# Substitutions in a minibinder against a MOSC domain-containing protein

The target, a MOSC domain-containing protein from Chloroflexota: MREIGRIEFVQVQSDPLKATVDGVHIYLPTPLLHVESLKLTSDGIFGITTEGDEVIDAHHAHHPKSRHRGINGISLGFIHHYDAMRDRFGAHLVEGIAGENIIVRAFEDALPLNLGDTLYIRCQAGNLIQLDEVMVATPCNEFSRFCAGQDIQAAELKATLQFLGDGRRGYYATLNGPLCTIHPGDTLLSVD

The starting binder, 91 residues long: SIYKPIIAYLESEIGKLKGVKKEIFATYDGLIDRLFDARAAGKVTPKQFDARLNFLEETEAEKLAAVRWEIRPLYIGLRLSKEALAAEEAQ

Two binder helices cover the site. Helix 1 meets the target's Met135 and a helical patch formed by Ala154, Leu157, Lys158 and Leu161. Helix 2 runs past the target's Asn141 and along loops carrying Ser42, Arg67, Glu133 and Asn176.

All structures and binding changes here are computed predictions, with nothing measured in the lab. Each mutant alters the binder and is compared with the baseline, the best design so far.

## Methionine in place of Arg39, tryptophan in place of Phe49

Problem: Arg39, on helix 1, rests against target Ala154, and Phe49, on helix 2, against target Leu157. Does this mutant improve on the baseline?

Solution: No, predicted binding is on a par, and the baseline stays. Met39 has no lasting contact, Trp49 meets target Asn141, and binder Asp50 loses its salt bridge to target Arg145. The lost contacts may be dispensable, or offset by the new one.

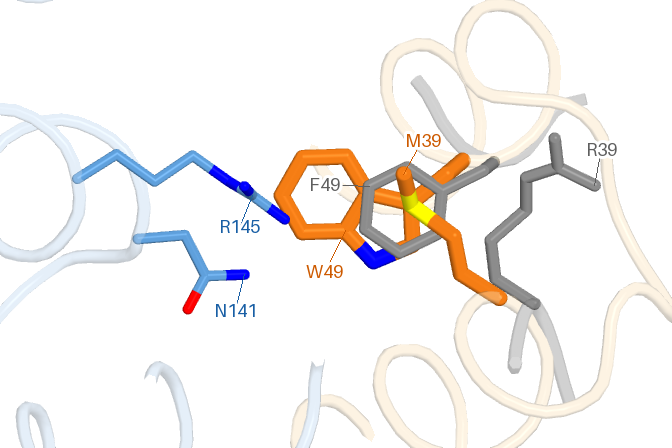
Met39 and Trp49 (orange), with the old side chains (gray) overlaid on the new pose, beside target Asn141 and Arg145 (blue). In every panel, a dashed line is a polar contact in that particular model; the text goes by what most predictions agree on, which may be fewer bonds.

## Glutamine in place of Glu57, lysine in place of Glu58

Problem: On helix 2, Glu57 lies near target Glu142, and Glu58 forms a salt bridge with target Arg67. Should we expect these substitutions to improve the binder?

Solution: Yes, improvement is expected, and this becomes the baseline. Gln57 hydrogen-bonds to target Asn141, Lys58 has no steady partner, and binder Arg79 now touches target Gly177. Relieving repulsion between two acids plausibly outweighs the lost bridge, though neither substitution is tested alone.

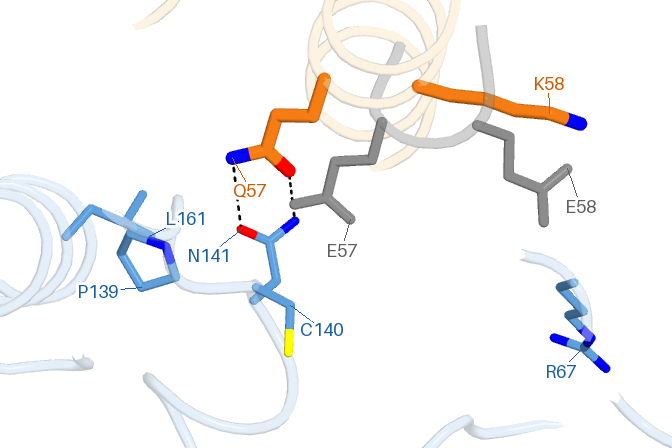
Gln57 and Lys58, with target Arg67, Pro139 and Asn141.

## Tyrosine in place of Arg72

Problem: Arg72, on helix 2, hydrogen-bonds to target Ser42, including its backbone, and pairs with target Asp43. Does the mutant bind more or less avidly than the baseline?

Solution: Less avidly, by prediction, so it is dropped. Tyr72 lies against target Thr174, and binder Arg79 leaves target Gly177. The rigid ring probably cannot reproduce arginine's bonding to Ser42.

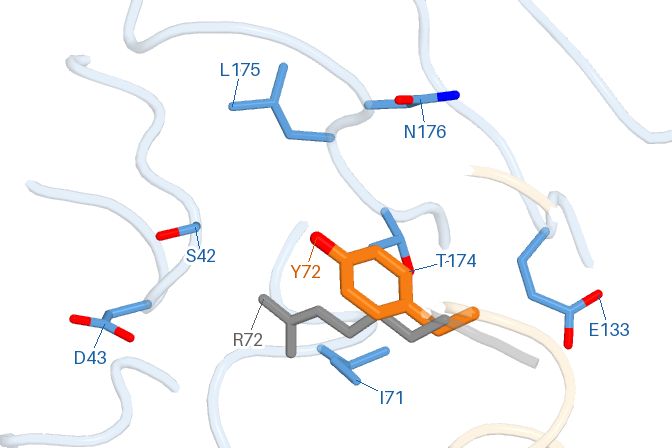
Tyrosine in place of Arg72, with target Ser42, Asp43 and Thr174.

## Glutamate in place of Asp37

Problem: Asp37, on helix 1, only grazes target Lys158. Would swapping the baseline for this mutant improve the design?

Solution: No, the predicted change is lateral, and Asp37 stays. Despite its longer reach, Glu37 finds no stable partner, suggesting a peripheral position.

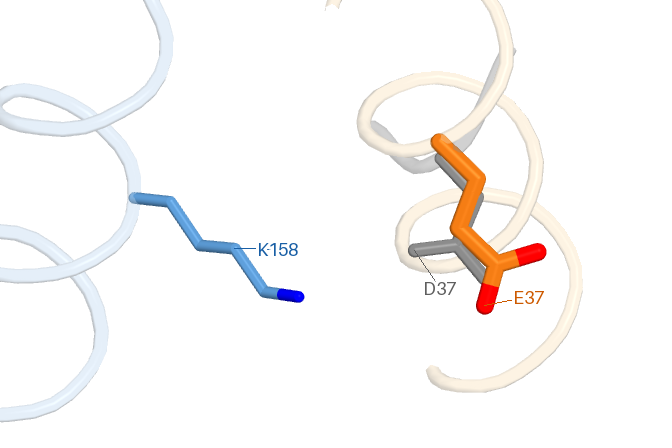
Glutamate in place of Asp37, with target Lys158.

## Glutamate in place of Arg79

Problem: Arg79, late in helix 2, hydrogen-bonds to the backbone of target Asn176 and leans on Gly177 beside it. Does this version bind better than the baseline?

Solution: No, predicted binding declines, and Arg79 stays. Glu79 merely brushes Asn176, and binder Asn54 loses its hydrogen bond to target Asn141. Glutamate is shorter and cannot donate hydrogen bonds as arginine does, which may explain the decline.

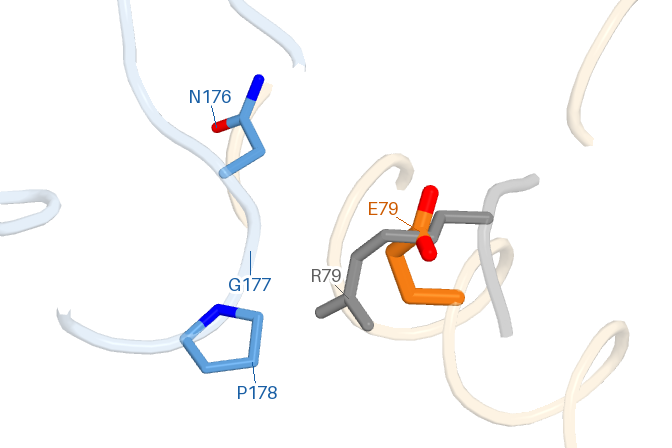
Glutamate in place of Arg79, with target Asn176, Gly177 and Pro178.

## Glycine in place of Phe36, phenylalanine in place of Leu53

Problem: Phe36, on helix 1, nestles among target Ala154, Lys158 and Leu161. Leu53, on helix 2, touches target Asn141. If we introduce both substitutions, should the binder improve?

Solution: No, expect a large decline; neither is kept. The mutant cannot be placed reliably on the target, so its contacts are unknown. Glycine removes a hydrophobic ring and tends to destabilize helices, while Phe53 may crowd the interface. Either could be responsible.

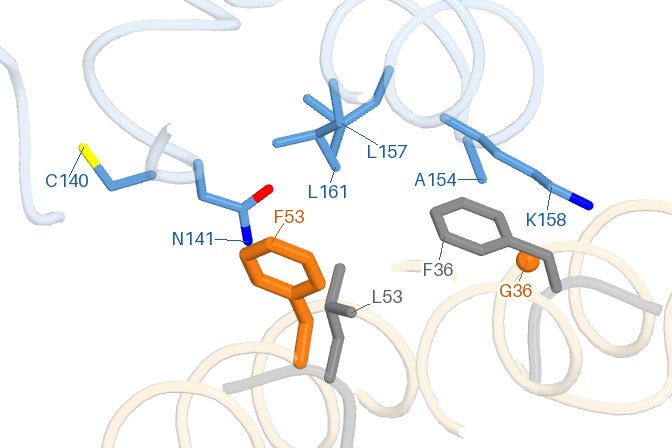
Gly36 and Phe53, with target Asn141, Ala154, Lys158 and Leu161.

## Histidine in place of Arg72, serine in place of Arg79

Problem: These arginines hydrogen-bond to the target backbone at Ser42 and Asn176, respectively. Is the mutant a more or less avid binder?

Solution: Less avid, as modelled, so both arginines remain. His72 bonds to target Asn176, while Ser79 holds nothing steadily. The shorter side chains probably fall short of the backbone partners, though their separate costs are unclear.

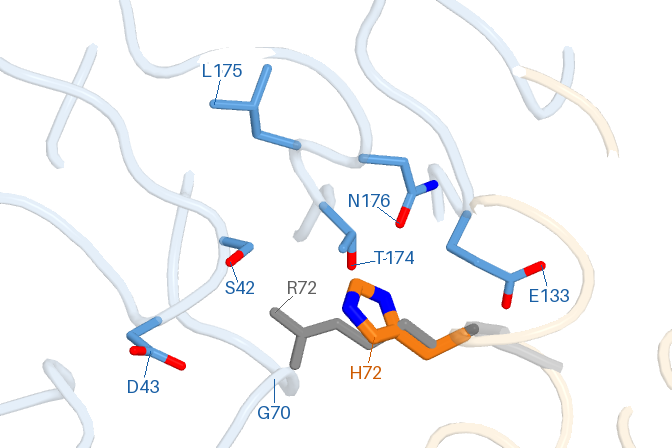
Histidine in place of Arg72, with target Ser42, Asp43 and Asn176.

## Tyrosine in place of Asp37, serine in place of Arg79

Problem: Asp37 skims target Lys158, while Arg79 engages target Asn176 and Gly177. Would trading the baseline for this mutant help?

Solution: No, it is a predicted setback and is discarded. Neither new residue keeps a target contact, and binder Gln57 loses its bond to target Asn141. Given the decline with Glu79, losing arginine is the likelier cause, but Tyr37 may contribute.

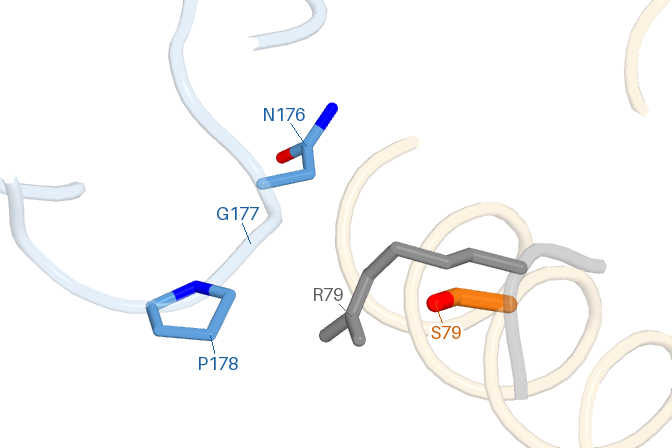
Serine in place of Arg79, with target Asn176, Gly177 and Pro178.

## Alanine in place of Ile71

Problem: Ile71, on helix 2, presses against target Glu133. Compared with the baseline, does this mutant have improved binding?

Solution: Yes, predicted binding improves greatly, giving a new baseline. Ala71 hardly reaches Glu133. Binder Phe36 and Phe49 gain contact with target Leu157, binder Gln57 gains a bond to the backbone of target Pro139 while losing one to Asn141, and binder Arg72 loses its bridge to target Asp43. Removing hydrophobic bulk beside a charged residue may let the helices settle better.

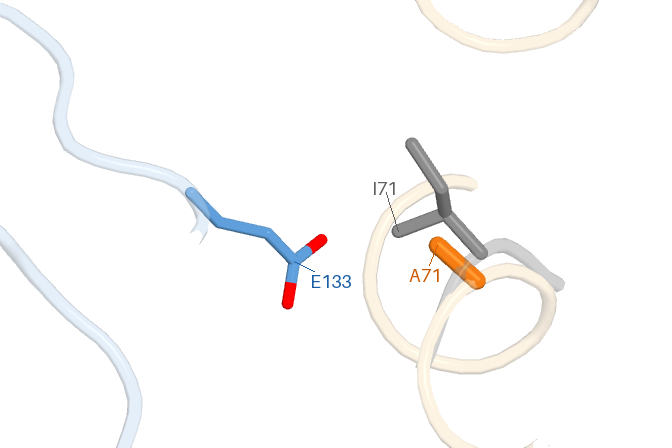
Alanine in place of Ile71, with target Glu133.

## Methionine in place of Trp69

Problem: Trp69, on helix 2, lies across target Arg69 and Ile71. Should we expect a gain from this substitution?

Solution: No, expect no meaningful change; Trp69 stays. Met69 still touches target Ile71, now joined by binder Ala65. A smaller hydrophobic side chain apparently suffices.

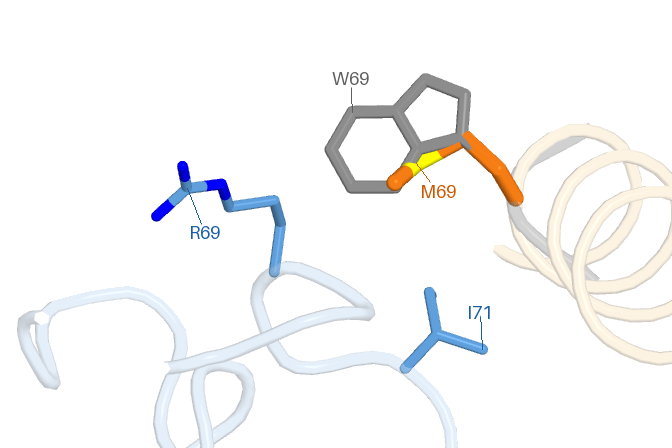
Methionine in place of Trp69, with target Arg69 and Ile71.

## Tryptophan in place of Phe49, serine in place of Asp50

Problem: On helix 2, Phe49 contacts target Leu157, and Asp50 pairs with target Arg145. Does this mutant bind more or less avidly?

Solution: Far less avidly, by prediction, and the baseline stands. Trp49 touches target Ala154 and Leu157, and Ser50 has no steady partner. Binder Phe36, Leu53 and Gln57 lose contacts with target Leu157, Asn141 and Pro139, respectively. The larger ring may displace its neighbors. However, the first mutant tolerates both Trp49 and loss of the bridge, so the cost probably depends on this pairing or the newer baseline.

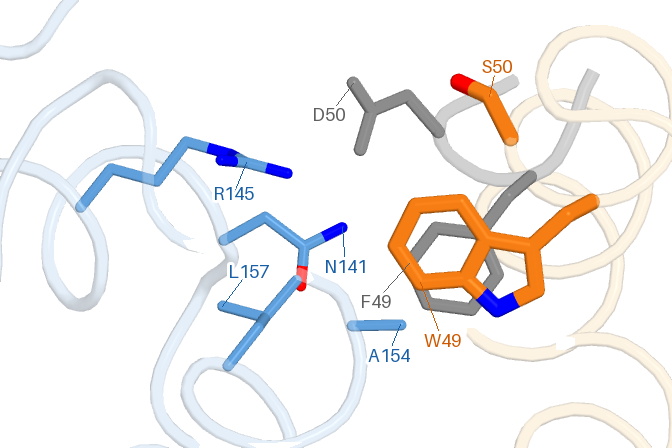
Trp49 and Ser50, with target Asn141, Arg145, Ala154 and Leu157.

## Leucine in place of Phe25

Problem: Phe25, on helix 1, sits against target Met135. Would adopting this mutant improve the design?

Solution: No, it is a sideways move in the prediction, and Phe25 remains. Leu25 makes no persistent contact, while binder Arg72 regains its bridge to target Asp43. The ring's contact with Met135 seems to add little.

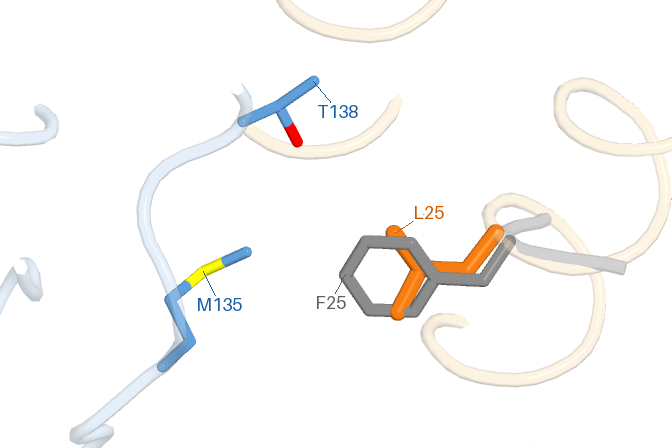
Leucine in place of Phe25, with target Met135 and Thr138.

## Arginine in place of Leu53, valine in place of Ile76

Problem: On helix 2, Leu53 rests on target Asn141, and Ile76 on target Asn176. Does this version improve on the baseline's binding?

Solution: No, predicted binding falls sharply, and both substitutions are dropped. Arg53 hydrogen-bonds to target Asn141 and the Pro139 backbone, but binder Asn54 and Gln57 lose their bonds to that loop. Val76 scarcely reaches target Asn176. The long, charged arginine may disrupt an existing network, although valine could share the blame.

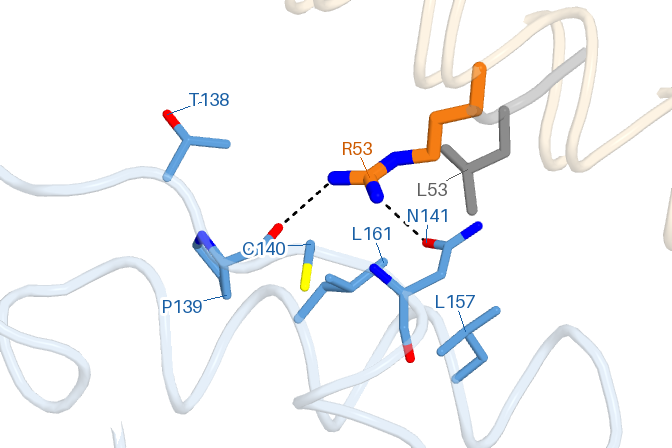
Arginine in place of Leu53, with target Pro139, Asn141 and Leu161.

## Threonine in place of Asp50, aspartate in place of Glu62

Problem: Asp50 pairs with target Arg145, while Glu62, further along helix 2, has no regular partner. Should we expect these substitutions to help?

Solution: Yes, improvement is expected, and the mutant becomes the baseline. Thr50 gives up the bridge and only brushes target Asn141. Asp62 forms a salt bridge with target Arg67 and a hydrogen bond with target His68, while binder Leu64 and Ala65 settle against target Met135 and His68, respectively. The shorter acid seems well placed for this basic loop, but its effect is not isolated.

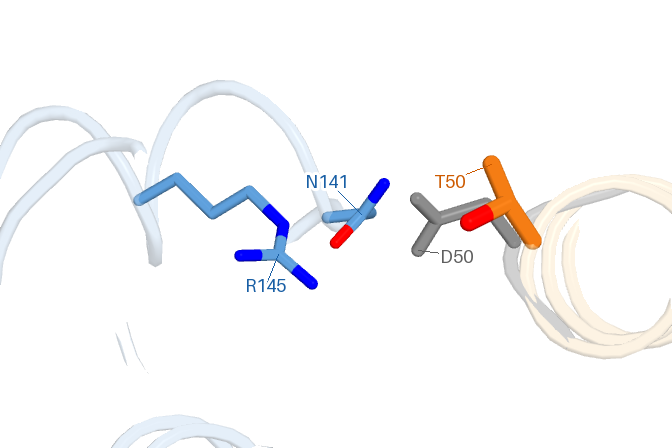
Threonine in place of Asp50, with target Asn141 and Arg145.

## Glutamine in place of Phe25, lysine in place of Arg72

Problem: Phe25 touches target Met135, while Arg72 bonds to the target's Ser42 backbone and lies against its Thr174. Is binding more or less avid in this mutant?

Solution: It is predicted to be about equally avid, so the baseline stays. Gln25 only grazes Met135, while Lys72 keeps the backbone bond and the Thr174 contact. Another long, positive hydrogen-bond donor can apparently stand in for arginine.

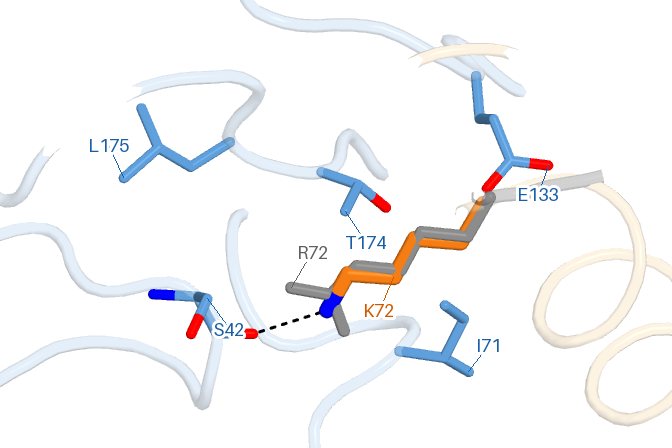
Lysine in place of Arg72, with target Ser42 and Thr174.

## The resulting design

The best design overall: SIYKPIIAYLESEIGKLKGVKKEIFATYDGLIDRLFDARAAGKVTPKQFTARLNFLQKTEADKLAAVRWEARPLYIGLRLSKEALAAEEAQ

It carries Thr50, Gln57, Lys58, Asp62 and Ala71. Its interface is modelled with confidence, and it is predicted to bind far better than the start.

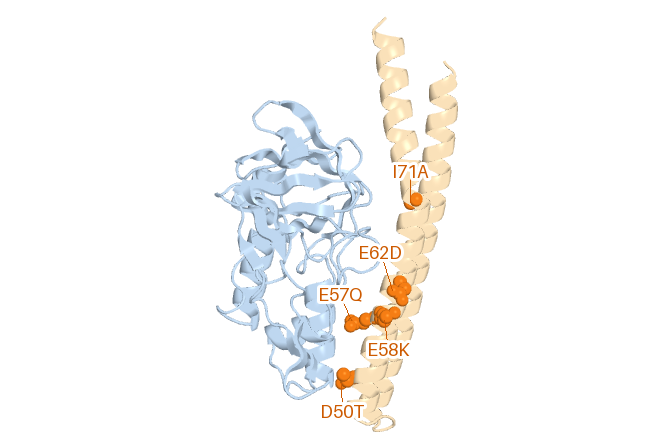
The whole final complex, with the target pale blue, the binder pale orange and the substituted side chains as orange spheres.

## What this target wants from a binder

The predictions favor hydrophobic side chains at one end of the site: binder Phe36 and Phe49 on the target helix around Leu157, and binder Leu53 beside target Asn141. That evidence comes from paired substitutions. At the other end, they favor long, positive donors: arginine or lysine at binder position 72 for the target's Ser42 backbone, and arginine at 79 for target Asn176.

Alanine at binder position 71, facing target Glu133, gives the clearest predicted gain from a single substitution. Neutral glutamine at 57 near target Glu142 and aspartate at 62 near target Arg67 are also favored, each as part of a pair. Binder positions 25, 37 and 69 accept some variation.

The predictions argue against restoring isoleucine at 71 or the two glutamates at 57 and 58, and against rings at 72 or short or acidic residues at 79. Glycine at 36 and extra bulk at 49 or 53 call for caution, since each appears in a mutant with a large predicted loss.